Reading a minibinder interface on an Enterobacterales protein

A tryptophan in a loop, with another on the strand just beyond it, marks the site on this target, a cytoplasmic protein from Enterobacterales. A 76-residue minibinder meets it with a helix, a strand and a loop. All structures and binding effects here are computed predictions, not measurements.

The target sequence is MFDIRNEEFTFAIAPFERVVDNEADPVNHHWDWIQSWVEFSVSGLKVAFKTEFTVGELKMLKKEFSAFHQALINQQKIRSFNYQSDIHQLDMILTNEKSIDGVTVDFILRPEPHADSVQVKGSFGLDESYFPDILNRLDEMIQWQN

The starting binder is MEIDVKIDGVPYRLVLEKDGDEWYGILINLAKDPDPSDPSEYVIPLVQYPGESLDELAERALNIHKRIIARAKAAQ

The two are predicted to dock like this:
Amino acid sequence: MFDIRNEEFTFAIAPFERVVDNEADPVNHHWDWIQSWVEFSVSGLKVAFKTEFTVGELKMLKKEFSAFHQALINQQKIRSFNYQSDIHQLDMILTNEKSIDGVTVDFILRPEPHADSVQVKGSFGLDESYFPDILNRLDEMIQWQN
Amino acid sequence: MEIDVKIDGVPYRLVLEKDGDEWYGILINLAKDPDPSDPSEYVIPLVQYPGESLDELAERALNIHKRIIARAKAAQ
């Protein structure tokens, strides 16, 4: 379970099913879909919906979160990363421009796939301590078996 | 870039189009007698990631569209 919590909010992604694709990439299975629950909550607002990510997307996210983790360790700035989920339900922009001690995540949640009618936007910060768990959870999602 | 493809026997044309800094993947139904329950075209926004070629972006757009179509049919 991808799980980011602090005193003010929870942001979580929990995988529950793998949909295998044997056609587009039968060797690496980068086009398998990992179906997941997304939850975001703050005082007065709870959002929960089903979404999905390809294994290829999750591997790219792992690579980019690893790069930001390394940047925090080395106290270096790196270029921002703009992510948009293939199902168009989760956007994230990662940046460390405001502080070399933390990564800002600006996000958009869309409860309906491929639709812009309802959007939940927010922002949170990650210090270095969050990254080992994030990377481990991304690996659990990539390796998810039914 | 344009790619002609069949999805479940139906002919489509995938078109990548850039508008400013934004990419779009457009899937156009080319069937002569289209199923009236199917849209004549699908449009998705795309982000071209660092190191991603246009061929890779087109493949990704096609796989996203295939998923959209599969989900729509499952919801019947």

Each candidate carries mutations in the binder and is compared with the parent, the best design so far.

True or false: mutating Ile64 to His is predicted to loosen binding. True, and by a lot. Ile64, on the binder's helix, packs against the target's Asp86, while the histidine version has no dependable placement. A polar ring may fit poorly where a branched hydrocarbon sat.

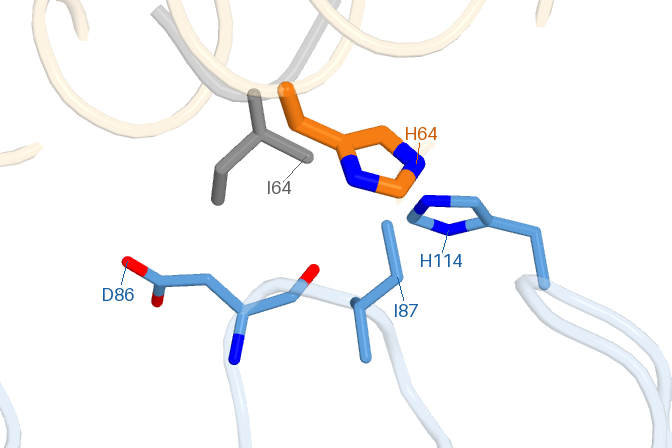
Ile64 to His, overlaid on the parent's pose near Asp86, Ile87 and His114, with the old side chain gray, the new one orange and target residues blue. The close-ups each come from a single predicted structure, whose polar contacts are dashed; the text counts only contacts that most of the models share.

Is predicted binding lower or higher after Leu46 to Ala with Arg60 to Ile? Much lower. The strand's Leu46 only grazes the target's Gln84, but the helix's Arg60 lies against the target's Trp31 and forms a salt bridge with Asp86. No reliable complex emerges. The lost charge pair is a plausible cause, though neither mutation is tried alone.

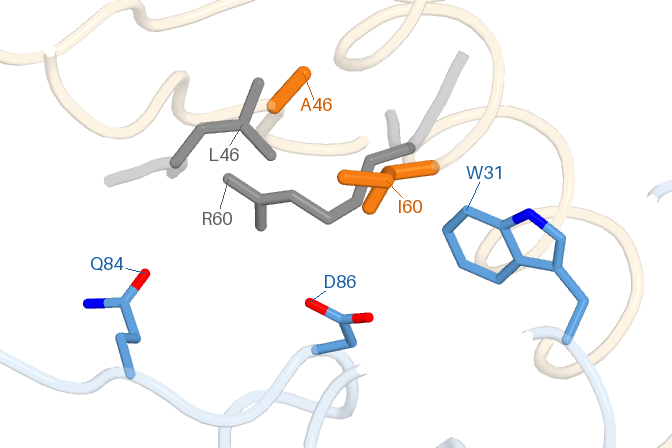
Leu46 to Ala and Arg60 to Ile, overlaid on the parent's pose near target Trp31, Gln84 and Asp86.

What is the computed outcome of Pro45 to Glu with Arg67 to Ile? A large reduction in binding. In the parent, the strand's Pro45 rests on the target's His88, while the helix's Arg67 lies on Trp33 and pairs with Glu52. Isoleucine lacks arginine's reach and charge, but the candidate's position is too uncertain to show which loss matters.

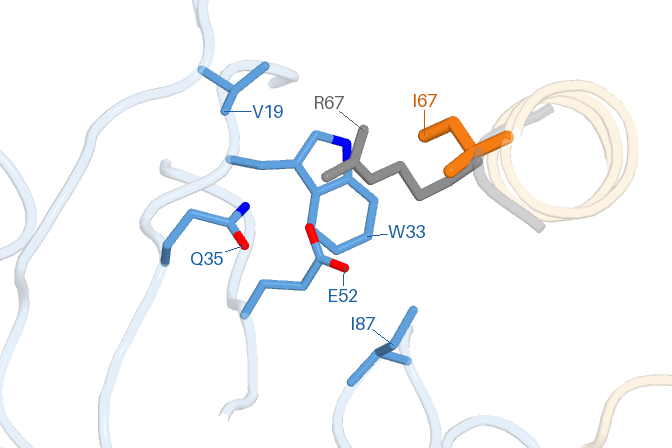
Arg67 to Ile, with target Trp33, Gln35 and Glu52.

True or false: Tyr49 to Phe with Ile68 to Val lowers modelled affinity. True, sharply. From the binder's loop, Tyr49 packs on the target's Met60, Phe81 and Tyr83 and hydrogen-bonds to the Gln84 backbone. Phenylalanine keeps Met60 and Tyr83 and meets Glu57, but loses Phe81 and the bond. Val68, on the helix, still touches the target's His114.

Elsewhere, binder Pro50 gains target Phe81, binder Glu59 hydrogen-bonds to target Trp31, and binder Pro45 leaves target His88. The missing hydroxyl may unsettle the fit, although valine could contribute.

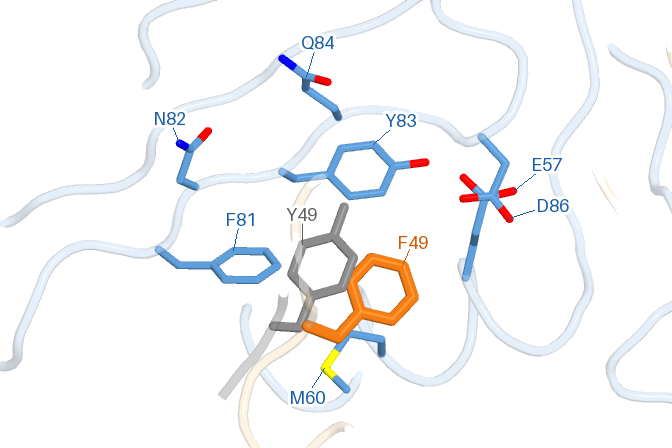
Tyr49 to Phe, with target Met60, Phe81, Tyr83 and Gln84.

Does expected binding fall or rise after Asn63 to Asp? It falls steeply. The helix's Asn63 packs on the target's Trp31, and the mutant finds no convincing pose. Since the shape hardly changes, the new negative charge is the likely trouble, perhaps because the target's Asp21 is nearby.

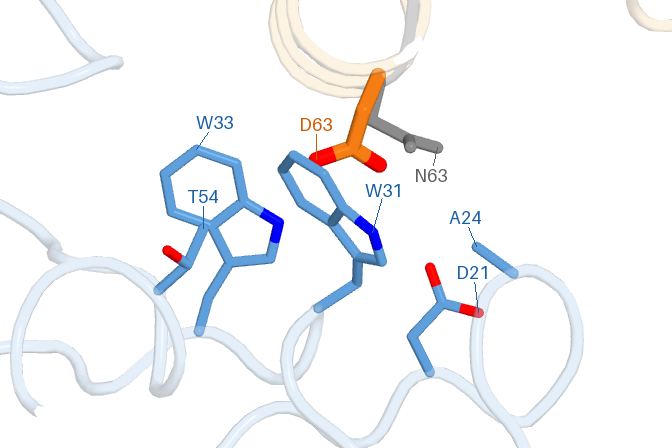
Asn63 to Asp, overlaid on the parent's pose near target Asp21, Ala24 and Trp31.

What do Leu46 to Lys and Val47 to Phe do to predicted binding? They reduce it greatly. The loop's Val47 packs on the target's Gln84, which Leu46 just brushes. With no trustworthy placement to inspect, crowding by the ring and disruption by the charge both remain possible.

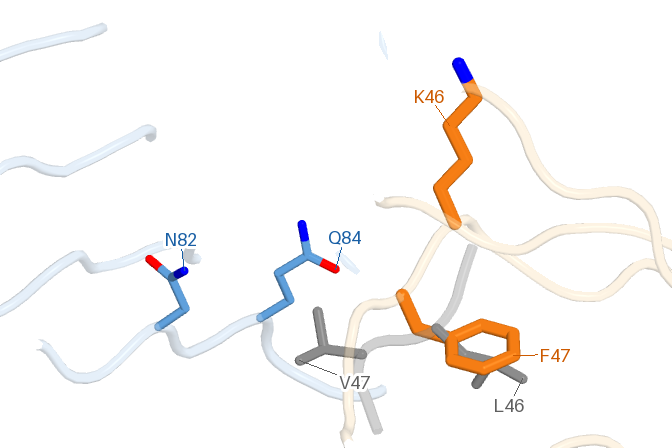
Leu46 to Lys and Val47 to Phe, with target Asn82 and Gln84.

True or false: Ile64 to Pro with Arg71 to Gln should bind less tightly in the model. True, far less. The parent sets Ile64 against the target's Asp86 and bridges Arg71, further along the helix, to Glu52. This candidate cannot be placed with confidence. Proline tends to break helices, which may be enough to explain it.

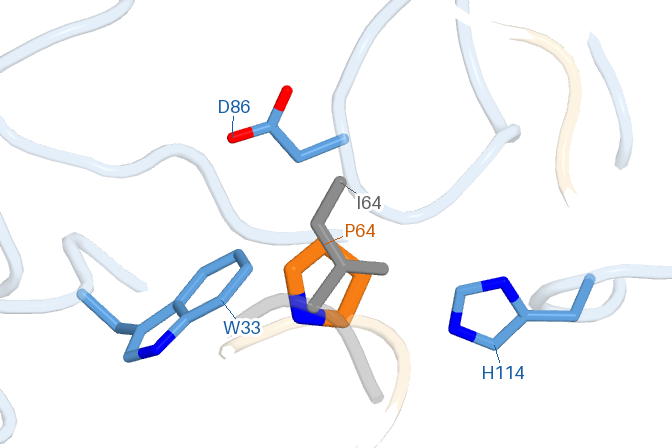
Ile64 to Pro, with target Trp33, Asp86 and His114.

Is computed affinity lower or higher with Arg67 to Ile and Arg71 to Gln? Far lower. Both arginines pair with the target's Glu52 in the parent, and without them no clear pose appears. Leaving that acid with no positive partner may be costly, as may losing Arg67's contact with the target's Trp33.

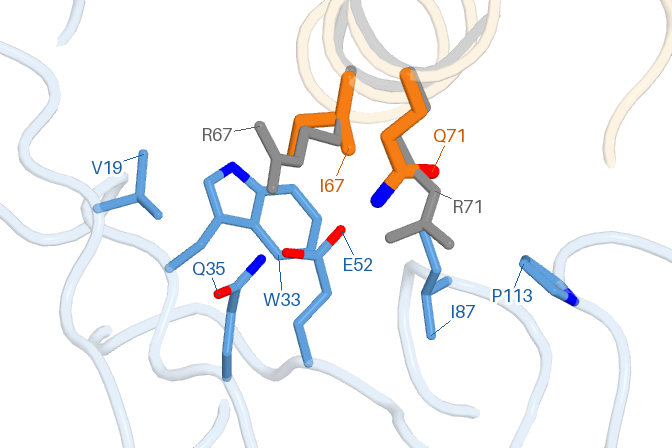
Arg67 to Ile and Arg71 to Gln, overlaid on the parent's pose near target Trp33, Glu52 and Ile87.

What follows for predicted binding from Ile64 to Arg with Arg67 to Glu? A severe drop. Arginine might seem a natural partner for the target's Asp86, where Ile64 packs, but the other mutation puts an acid where Arg67 paired with the target's Glu52. Repulsion is a reasonable guess, since the complex itself is left uncertain.

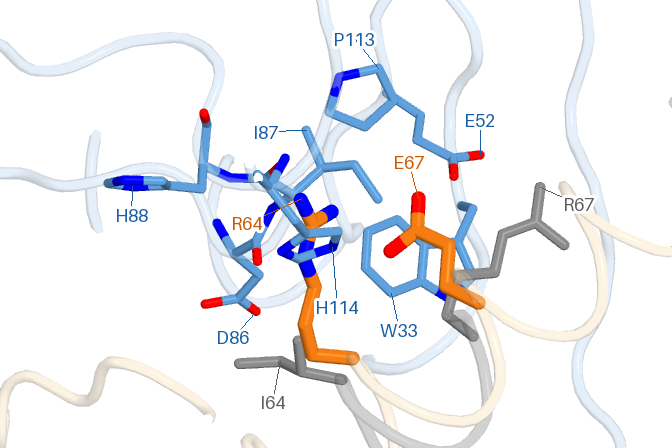
Ile64 to Arg and Arg67 to Glu, overlaid on the parent's pose near target Trp33, Glu52 and Asp86.

True or false: Arg71 to Ile weakens predicted binding. False; it binds more tightly in the model. The salt bridge to the target's Glu52 gives way to glancing contact with Glu52 and Ile87, which hardly explains the gain. With Arg67 still available to that acid, a second arginine may be dispensable. This candidate becomes the parent.

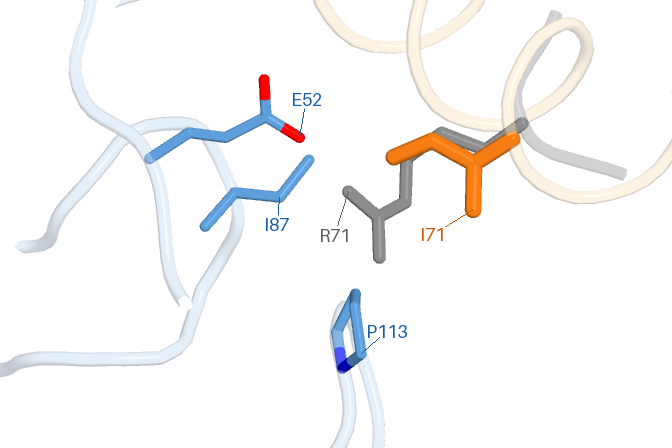
Arg71 to Ile, with target Glu52, Ile87 and Pro113.

Is modelled binding lower or higher after Asn63 to Lys with Ile64 to Val? Markedly lower. Lysine keeps the target's Trp31 and adds a salt bridge to Asp21, while valine still meets Asp86. These contacts do not account for the decline, and the two mutations cannot be separated.

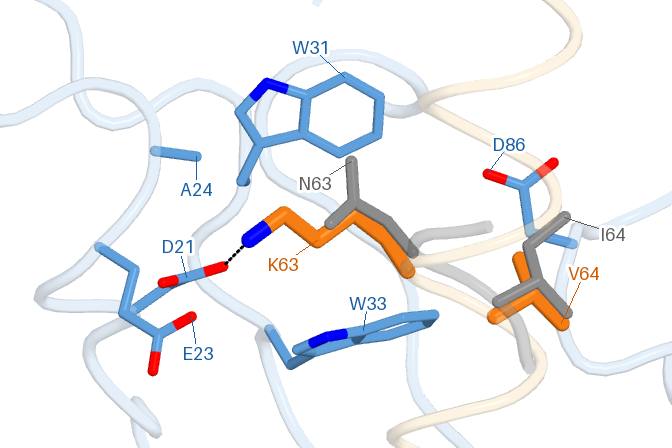
Asn63 to Lys and Ile64 to Val, with target Asp21, Trp31 and Asp86.

What is the predicted binding outcome of Ile64 to Leu? A large reduction. Leucine keeps the target's Asp86 and also reaches Trp33 and Ile87. Binder Glu59 settles onto target Trp31, while binder Pro45 comes away from target His88. Leucine differs from isoleucine only in branching, so this spot probably reads exact shape, and extra contacts need not mean a better fit.

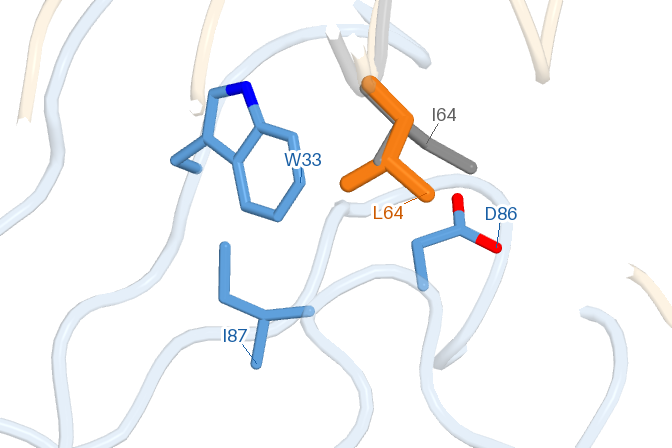
Ile64 to Leu, with target Trp33, Asp86 and Ile87.

True or false: Ile44 to Asp with Tyr49 to Leu is expected to hold the target less firmly. True, by a wide margin. The strand's Ile44 packs on the target's His114; aspartate keeps that contact, adds a hydrogen bond to it and touches His88. Leu49, however, has no lasting contact where tyrosine held the target's Met60, Phe81, Tyr83 and Gln84.

The binder's Pro45 and Val47 also lose their partners, though its Arg67 gains the target's Val19. This suggests that tyrosine anchors the loop, without clearing the aspartate of blame.

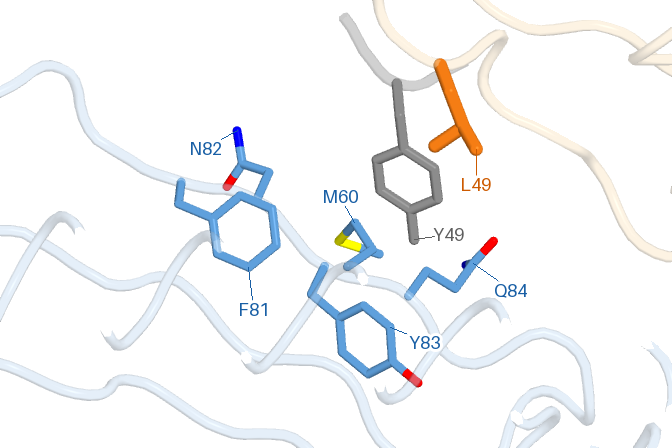
Tyr49 to Leu, with target Met60, Phe81, Tyr83 and Gln84.

Does computed binding go down or up with Pro45 to His and Arg67 to Met? Down, heavily. Pro45 sat on the target's His88, and Arg67 on Trp33 and Glu52, but the candidate has no credible pose. Methionine offers length without charge. Every replacement of Arg67 fares badly, suggesting its charge matters, though each comes with a second mutation.

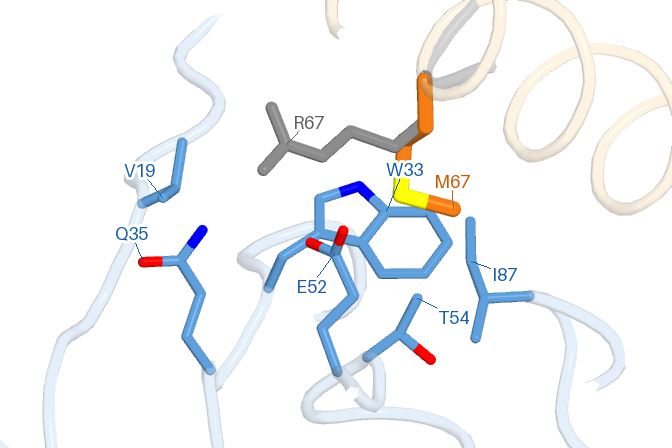
Arg67 to Met, overlaid on the parent's pose near target Trp33, Gln35 and Glu52.

What happens to predicted binding after Glu59 to Leu with Asn63 to Gln? It improves. The helix's Glu59 skims the target's Ala24 and Trp31, whereas leucine makes no persistent contact. Glutamine packs on Trp31 as asparagine did. The longer neutral amide may suit that ring, or shedding an acid near the target's acidic loop may help. Both mutations pass into the new parent.

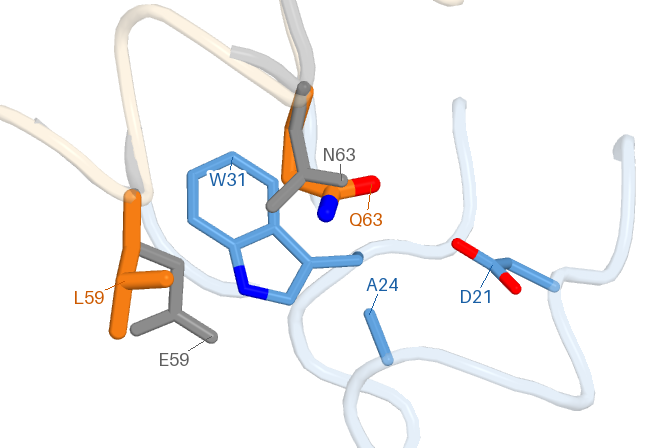
Glu59 to Leu and Asn63 to Gln, with target Asp21, Ala24 and Trp31.

True or false: Ile68 to Met reduces computed affinity. False; binding is predicted to be roughly equal. Methionine keeps isoleucine's contact with the target's His114 and extends to Pro113, with no evident benefit. The position seems to accept either nonpolar shape, and the parent keeps Ile68.

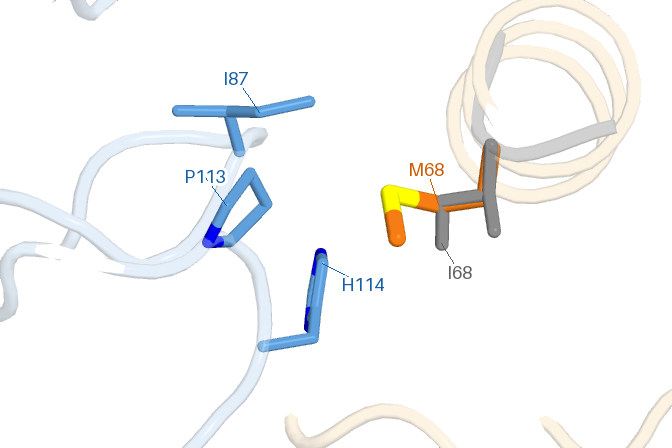
Ile68 to Met, with target Ile87, Pro113 and His114.

The best design overall carries Glu59 to Leu, Asn63 to Gln and Arg71 to Ile. It is predicted to bind better than the start, with a confidently modelled interface.

Its sequence is MEIDVKIDGVPYRLVLEKDGDEWYGILINLAKDPDPSDPSEYVIPLVQYPGESLDELALRALQIHKRIIAIAKAAQ

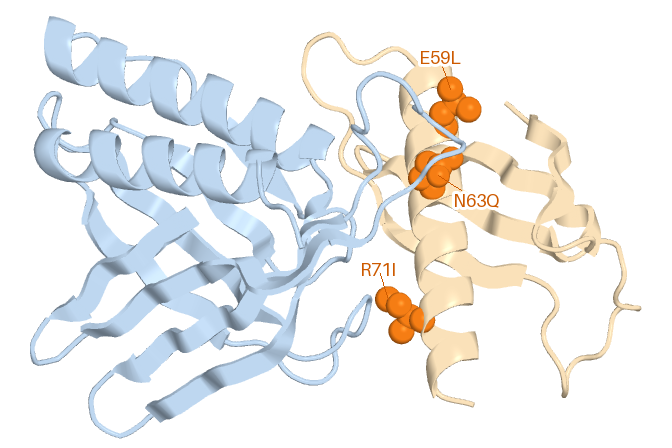
The final complex, with the target pale blue, the binder pale orange and side chains that differ from the start as orange spheres.

What does this target want from a binder? The predictions favor arginines at binder positions 60 and 67, each lying against a target tryptophan and pairing with an acid: Trp31 and Asp86 for the first, Trp33 and Glu52 for the second. They favor tyrosine at 49, covering the target's Met60, Phe81 and Tyr83 while bonding to the Gln84 backbone. These preferences rest on paired mutations; the case for isoleucine at 64, against the target's Asp86 and His114, is more direct.

The favored design also keeps nonpolar Ile44 and Ile68 on the target's His114, Pro45 on His88 and Val47 on Gln84. It places a neutral amide at binder position 63 against the target's Trp31, with nonpolar side chains at 59 and 71. The predictions argue against an acid at 63, reshaping Ile64, stripping the charge from 60 or 67, and assuming that an added salt bridge or contact must help.